# Side-chain substitutions in a nanobody against human TREM-1

The target was the Ig-like V-type domain of human triggering receptor expressed on myeloid cells 1 (TREM-1), an amplifier of inflammatory responses. The site lay mostly on β-strands and combined exposed backbone, charged side chains and hydrophobic patches.

Target sequence: EEKYELKEGQTLDVKCDYTLEKFASSQKAWQIIRDGEMPKTLACTERPSKNSHPVQVGRIILEDYHDHGLLRVRMVNLQVEDSGLYQCVIYQPPKEPHMLFDRIRLVVT

Starting nanobody (VHH): EVQLVESGGGVVQPGRSLRLSCAASGFFFSIYDMHWVRQAPGKGLEWIGYIDDEDNTEYNPSLKSLVTISRDDSTNTLYLQMNSLRAEDTAIYYCAKPGGGNGNPYNLDGLKYWGKGTLVTVSS

Modelled complex:
Amino acid sequence: EEKYELKEGQTLDVKCDYTLEKFASSQKAWQIIRDGEMPKTLACTERPSKNSHPVQVGRIILEDYHDHGLLRVRMVNLQVEDSGLYQCVIYQPPKEPHMLFDRIRLVVT
Amino acid sequence: EVQLVESGGGVVQPGRSLRLSCAASGFFFSIYDMHWVRQAPGKGLEWIGYIDDEDNTEYNPSLKSLVTISRDDSTNTLYLQMNSLRAEDTAIYYCAKPGGGNGNPYNLDGLKYWGKGTLVTVSS
């Protein structure tokens, strides 16, 4: 995991590269991981995932850039309670989610 | 493959200005925060500042009056304008790119890709 330290009111801005262009239309999700529970999806793209089309869920904005093979995840106006462990995934039930890169330990102060 | 190539360094006299360039390739330049960092002879790394995708900048407070960072997303180029140069500004200047996340402006550990640097020597 990688640690990101930010202050309240700032924006977390994460670029999650997907390794294979075959995932361009796949649904992507931003998840929080809590001990002893399945990962919880906080936001996801549409099915199929639309190119360069922002999806906003509360303070979370997802934008999938098919031409560059990456998902941009922003969490705006951060609050201390946003601190936690997060991951970007290809969301493909009933298969297990496919992680796009290292989990993120967010610390908001 | 991420590549960052700095240029524009050289020998300049005190009081003069110099603009450094960083040519970027191999990634989606326009959505990343881009950073400048320098290292003076015998010293550690000193963060200069960054510019985000909306052209907002933040600078090391000790350097704020000396430097301006800009970017040209149409040419994938990052710039550092330095004014009123002093002998203490002699250093290798690096451009750097964060990995997956943008955030803490003083977190050099988050800068995963670095150029080879360009040497600026301020000398009478």

All structures and changes in binding were predictions, not measurements. Numbering runs sequentially along each chain, without an antibody scheme.

Initially, the binder's CDR1 residues Phe28, Ile31 and Tyr32 covered target Lys15, Tyr65, His68, Leu70 and Arg72. In CDR2, Asp53 formed a salt bridge with target Arg72 but sat near the like-charged Asp13. CDR3 residues Gly100, Gly101 and Asn102 hydrogen-bonded through their backbone to target Lys15, Tyr4 and Asp13, respectively, while binder Lys112 paired with target Glu2.

Every substitution below was in the binder. Each mutant was built from, and compared with, the working design, meaning the best one so far.

## Leucine in place of Phe28

Here's the takeaway for leucine at 28: predicted binding probably deteriorated. Like phenylalanine, it touched target Tyr65 and His68, though an aromatic ring may suit those neighbours better. Binder Gly101 also lost its hydrogen bond to target Tyr4. Phe28 stayed.

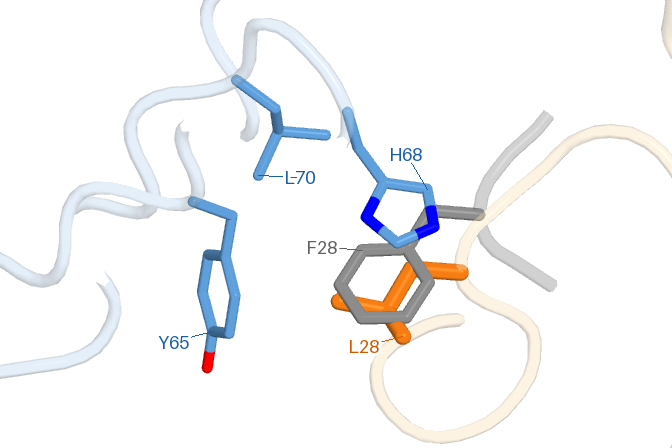
Leucine (orange) in place of Phe28 (gray), with target Tyr65, His68 and Leu70 in blue. Throughout, dashed lines are the polar contacts of just the one model drawn; a bond that most other predictions lack is treated as absent in the text.

## Glutamine in place of Asp53, histidines in place of Gly101 and Asn104

This mutant, modelled against the target, showed a loss in affinity. His101 hydrogen-bonded to and rested against target Tyr4, and His104 reached target Glu5 and Leu6. Gln53 replaced the repulsion from target Asp13 with a hydrogen bond but gave up the Arg72 salt bridge. That loss may have outweighed the new contacts, although no substitution was isolated. None was kept.

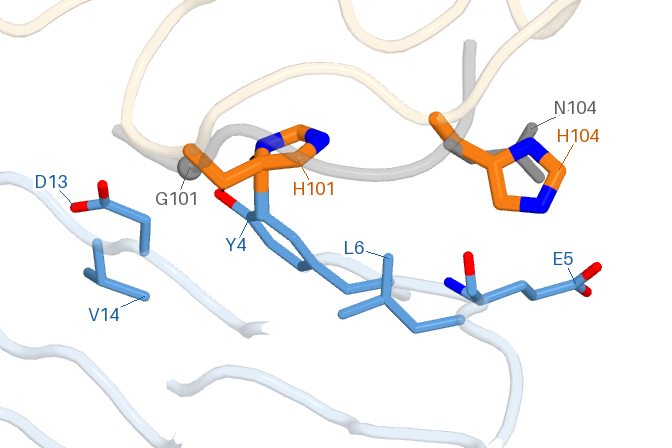
Histidines in place of Gly101 and Asn104, near target Tyr4, Glu5 and Leu6.

## Tyrosine in place of Phe28, leucine in place of Ile31

Versus the working design, this mutant was predicted to be the weaker binder. Tyr28 additionally reached target Leu70, but Leu31 no longer packed against target Lys15 and Arg72. Moving the side chain's branch point may have spoiled that fit, despite new CDR3 contacts. Both were dropped.

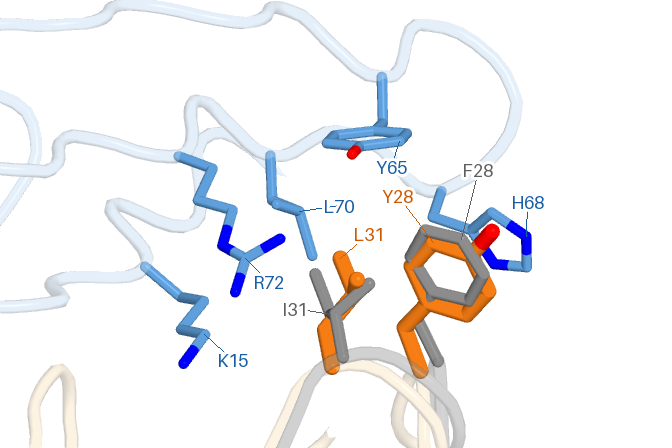
Tyrosine and leucine in place of Phe28 and Ile31, near target Lys15, Tyr65, Leu70 and Arg72.

## Tyrosine in place of Phe28, leucine in place of Met34, glycine in place of Asp55

The takeaway for this trio was that computed binding held steady. Tyr28 again added target Leu70, while binder positions 34 and 55 had no lasting target contact before or after. The working design stood.

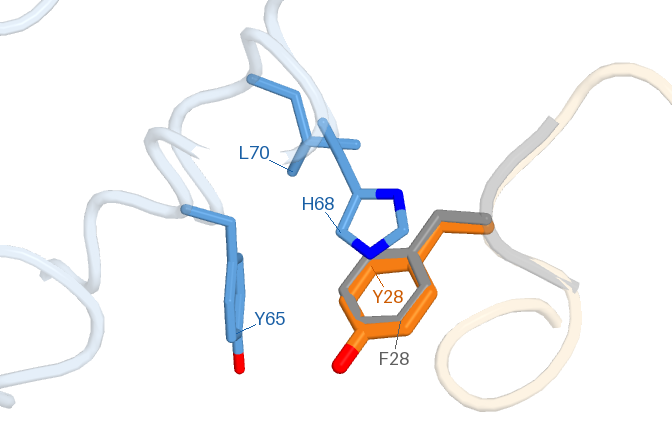
Tyrosine in place of Phe28, beside target Tyr65, His68 and Leu70.

## Valine in place of Ile31

Assessed against the target, the valine mutant gave essentially no change in predicted affinity. The shorter side chain lost target Tyr65 and Leu70 but retained Lys15 and Arg72, suggesting that the latter pair mattered more here. Both residues branch at the β-carbon, which may preserve that fit. Ile31 stayed.

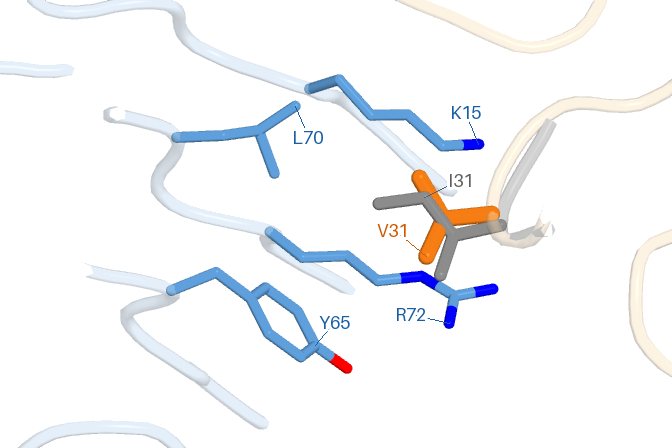
Valine in place of Ile31, with target Lys15, Tyr65, Leu70 and Arg72.

## Tyrosine in place of Phe28, valine in place of Ile31, threonine in place of Asn102

Compared with the working design, this mutant was expected to bind more weakly. Tyr28 added target Leu70 as Val31 lost it, and Thr102 kept the backbone pairing with target Asp13. Threonine was the natural suspect, since the other two had appeared in neutral mutants, but the contacts did not explain the decline. All were discarded.

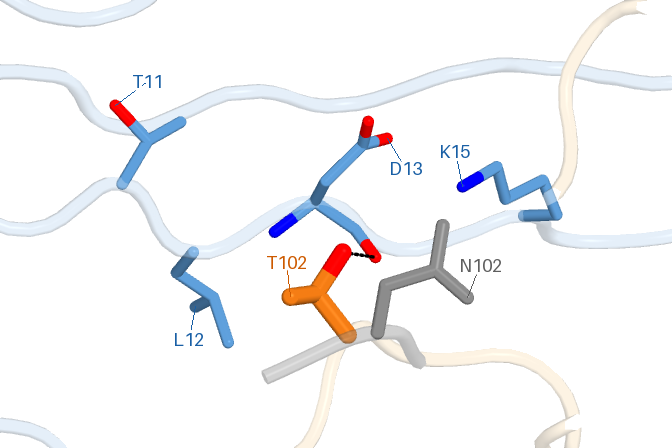
Threonine in place of Asn102, near target Thr11, Leu12, Asp13 and Lys15.

## Tryptophan in place of Gly100, glutamate in place of Asn107

Here's the takeaway for this pair: modelled binding hardly moved. Trp100 preserved the backbone bond to target Lys15, hydrogen-bonded to Glu2 and spread over the target's Val14, Lys15, Phe101 and Ile104. Binder position 107 remained off the interface. The added contacts brought no evident net benefit, and neither substitution was adopted.

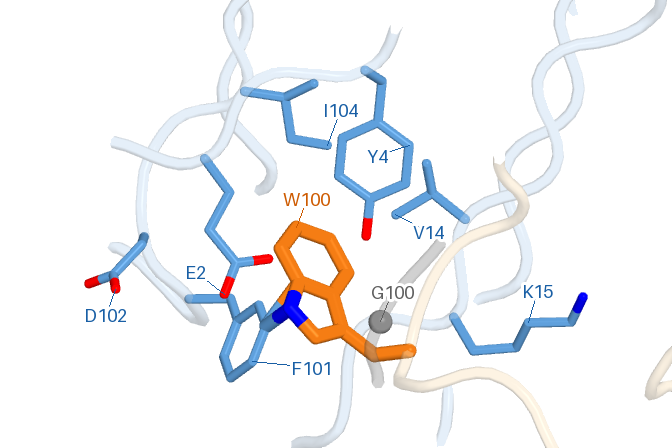
Tryptophan in place of Gly100, with target Glu2, Val14, Lys15, Phe101 and Ile104.

## Aspartate in place of Gly100, arginine in place of Asn104

This mutant's computed affinity for the target was about unchanged. Asp100 leaned on target Lys15, and Arg104 traded a glancing contact with target Glu5 for Leu6 and Gln10. Backbone bonds from binder Ile31 to target Lys15 and binder Gly101 to target Tyr4 disappeared as others formed, so gains and losses may have cancelled. Neither substitution was kept.

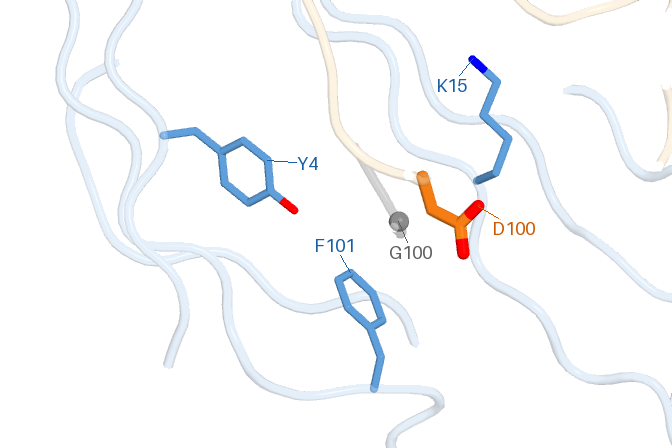
Aspartate in place of Gly100, near target Tyr4, Lys15 and Phe101.

## Valine in place of Gly101

Versus the working design, the Val101 mutant was predicted to be the stronger binder. Glycine had offered only a backbone hydrogen bond to target Tyr4. Valine instead nestled among the target's Tyr4, Val14, Phe101 and Ile104. Burying that hydrophobic patch plausibly outweighed losing both the bond and binder Ile31's contact with target Tyr65. This became the working design.

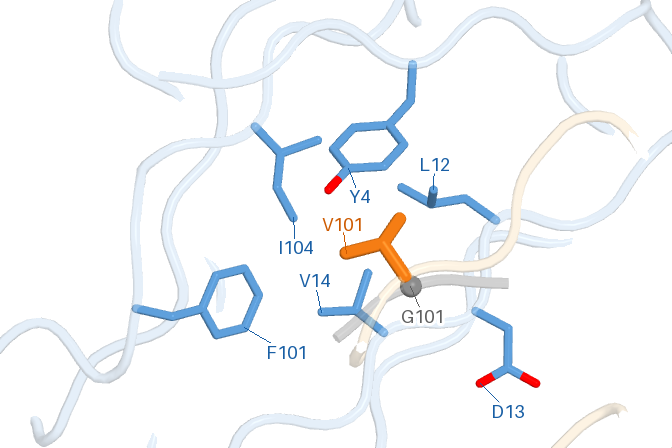
Valine in place of Gly101, with target Tyr4, Val14, Phe101 and Ile104.

## Tyrosine in place of Phe28, valine in place of Ile31, leucine in place of Asn104

The upshot for these three was that predicted binding stayed level. Tyr28 kept phenylalanine's partners, and Val31 exchanged target Leu70 for Tyr65 and lost its backbone bond to Lys15. Leu104 reached target Tyr4, but binder Val101 slipped off target Phe101 and Ile104, perhaps offsetting that gain. None was carried forward.

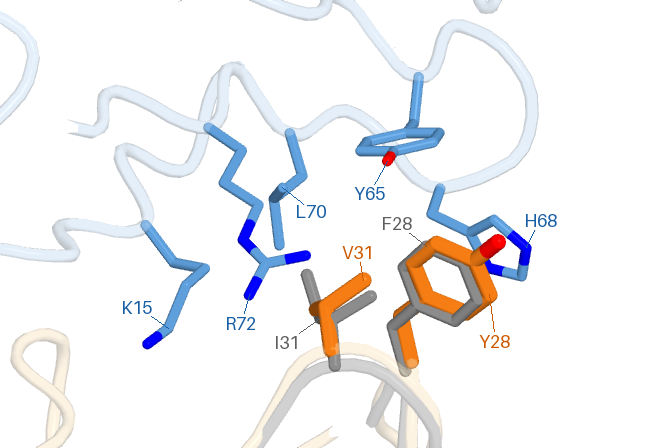
Tyrosine and valine in place of Phe28 and Ile31, near target Lys15, Tyr65, His68 and Arg72.

## Tyrosine in place of Phe28, lysine in place of Gly110

Modelled against the target, this mutant showed a gain in affinity. Where glycine had made no stable contact, Lys110 formed a salt bridge with target Glu2, hydrogen-bonded to the Lys3 backbone and lay along Tyr4. Tyr28 added target Leu70. Lysine seemed the likelier contributor, with a positive tip and hydrocarbon stem suited to this acidic, aromatic corner. Both joined the working design.

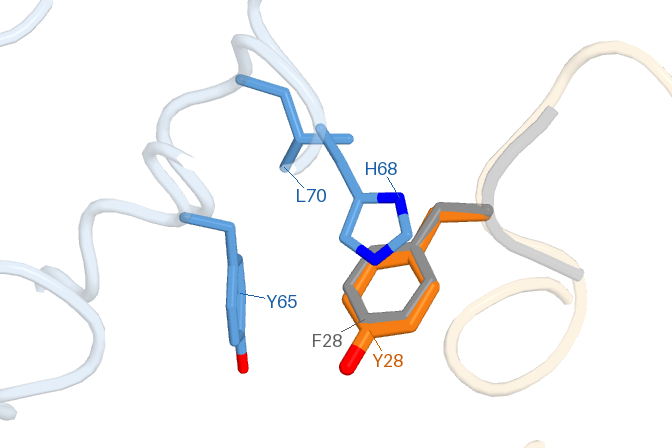
Tyrosine in place of Phe28, with target Tyr65, His68 and Leu70.

## Leucine in place of Ile31, glycine in place of Val101, isoleucine in place of Leu108

Next to the working design, this mutant was predicted to bind far more weakly. It could not be placed reliably on the target, so its contacts were unknown. Removing Val101 from the hydrophobic patch was a plausible cause, perhaps compounded by disturbing Ile31's fit. Binder Leu108 had made no persistent contact. The mutant was rejected.

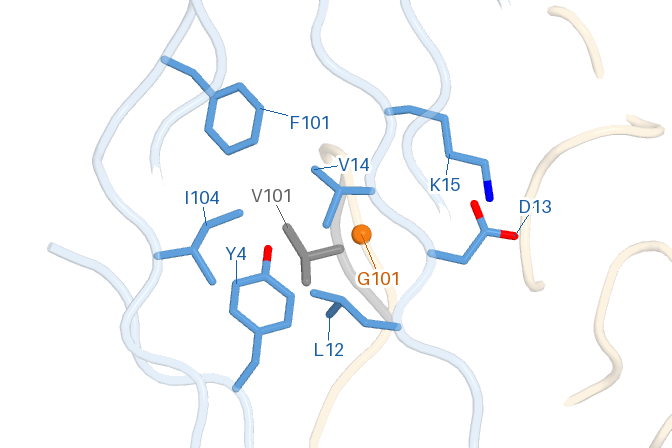
Glycine in place of Val101, with target Tyr4, Val14, Phe101 and Ile104.

## Valine in place of Ile31, serine in place of Asn102, aspartate in place of Asn107

Here's the takeaway for this set: computed binding held steady. Ser102 lost contact with target Thr11 and Leu12 but hydrogen-bonded to Lys15 and kept the Asp13 backbone pairing, which may have sufficed. Val31 touched target Tyr65 and Arg72, and Asp107 found no partner. The working design was unchanged.

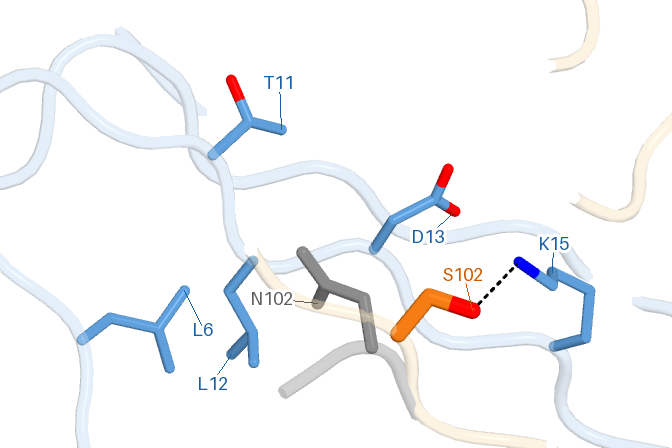
Serine in place of Asn102, near target Thr11, Leu12, Asp13 and Lys15.

## Glutamate in place of Ile31, tryptophan in place of Val101, isoleucine in place of Lys110

Evaluated against the target, this mutant showed a large loss in predicted affinity. No trustworthy bound arrangement emerged. Glutamate put a charge where isoleucine had packed, tryptophan may have been too bulky for valine's space, and isoleucine could not form lysine's salt bridge with target Glu2. Any of these could have contributed, and none was kept.

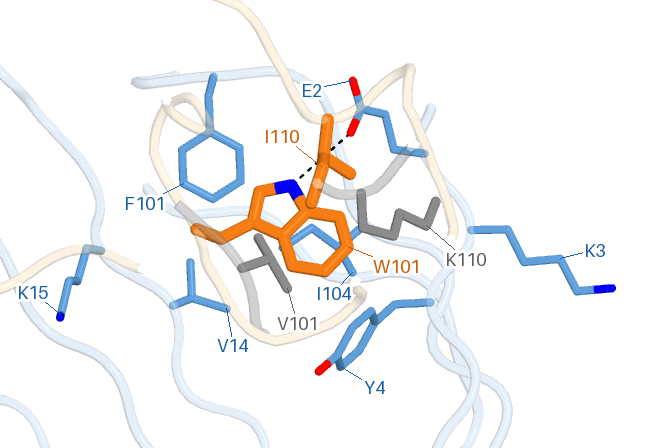
Tryptophan and isoleucine in place of Val101 and Lys110, with target Glu2, Tyr4, Val14 and Phe101.

## Phenylalanine in place of Tyr28

Versus the working design, this reversion was predicted to be about as good a binder. Phe28 kept target Tyr65 and His68 but lost Leu70, while binder Ile31 regained target Tyr65. The hydroxyl thus seemed dispensable, pointing to Lys110 as the source of the earlier paired gain. Tyr28 remained.

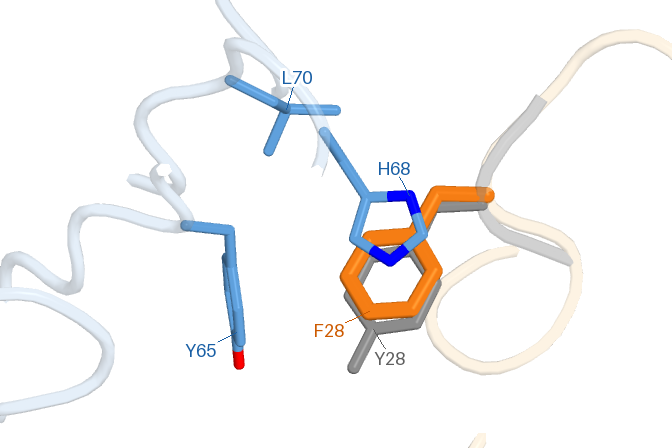
Phenylalanine in place of Tyr28, beside target Tyr65, His68 and Leu70.

## Valine in place of Ile31, lysine in place of Gly99, leucine in place of Asn104

The takeaway here was that predicted binding improved slightly. From a previously unengaged position, Lys99 formed salt bridges with target Glu2 and Asp102 and lay against target Phe101. Leu104 met target Tyr4, and Val31 held target Lys15 and Arg72, although binder Val101 lost target Ile104. Val31 and Leu104 had appeared together in a neutral mutant, making the new charge pairing a plausible but unproven explanation. All three entered the working design.

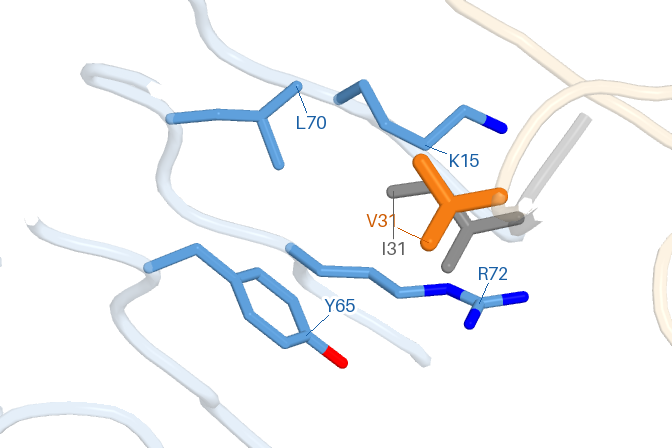
Valine in place of Ile31, near target Lys15, Tyr65, Leu70 and Arg72.

## Glycines in place of Lys99 and Val101, glutamine in place of Lys110

This mutant, modelled against the target, showed a large loss in affinity. Gly99 lost the salt bridges to target Glu2 and Asp102, Gly101 only grazed the hydrophobic patch, and Gln110 let go of target Lys3 and Tyr4. The three original side chains appeared important as a group, though their shares could not be separated. They were retained.

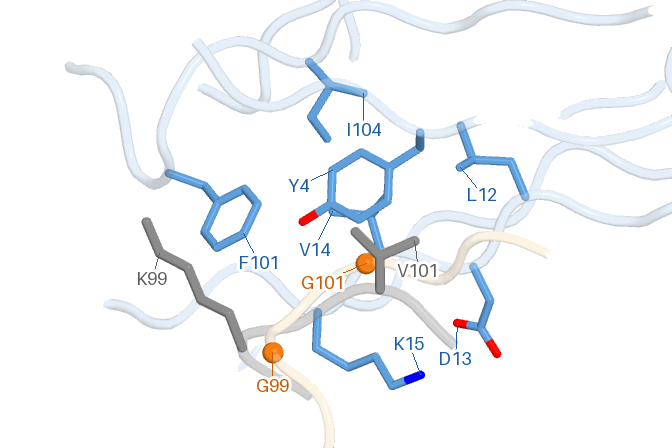
Glycines in place of Lys99 and Val101, with target Tyr4, Val14, Lys15 and Phe101.

## The final design and what the target wants

The best design carried Tyr28, Val31, Lys99, Val101, Leu104 and Lys110. It was predicted to bind far better than the starting nanobody, with a confidently modelled interface.

Final sequence: EVQLVESGGGVVQPGRSLRLSCAASGFYFSVYDMHWVRQAPGKGLEWIGYIDDEDNTEYNPSLKSLVTISRDDSTNTLYLQMNSLRAEDTAIYYCAKPKGVNGLPYNLDKLKYWGKGTLVTVSS

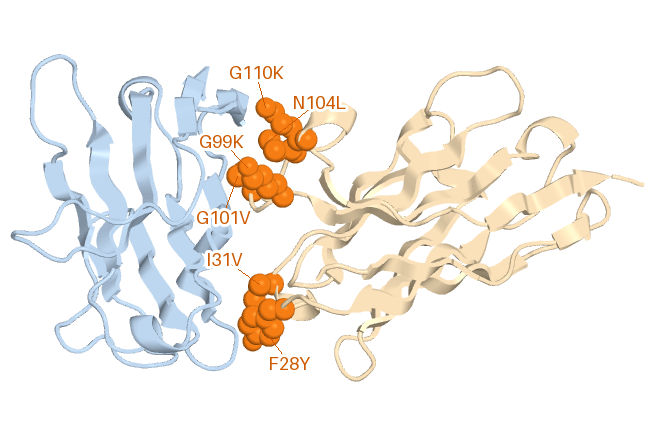
The final complex, with the target pale blue, the binder pale orange and side chains that differ from the start as orange spheres.

The predictions favored a CDR3 that paired its backbone at 100 and 102 with target Lys15 and Asp13 and placed a compact hydrophobic side chain between them. That residue, binder Val101, covered target Tyr4, Val14 and Phe101 and was the only substitution to improve predicted binding when made alone. Designs with lysines at 99 and 110 were also favored. In the final model, the first paired with target Glu2 and Asp102, while the second contacted target Lys3 and Tyr4.

Elsewhere on the binder, the predictions favored phenylalanine or tyrosine at 28, against target Tyr65 and His68, and isoleucine or valine at 31, against target Lys15 and Arg72. Asparagine or serine appeared acceptable at binder position 102, and keeping Asp53 preserved its salt bridge with target Arg72.

The predictions argued most strongly against stripping away the CDR3 side chains at 99, 101 and 110 together. Leucine at 28 was probably unfavorable. Leucine or glutamate at 31, histidine or tryptophan at 101 and threonine at 102 appeared only in mutants predicted to be weaker, though always alongside other substitutions. Extra contacts alone did not reliably improve predicted binding.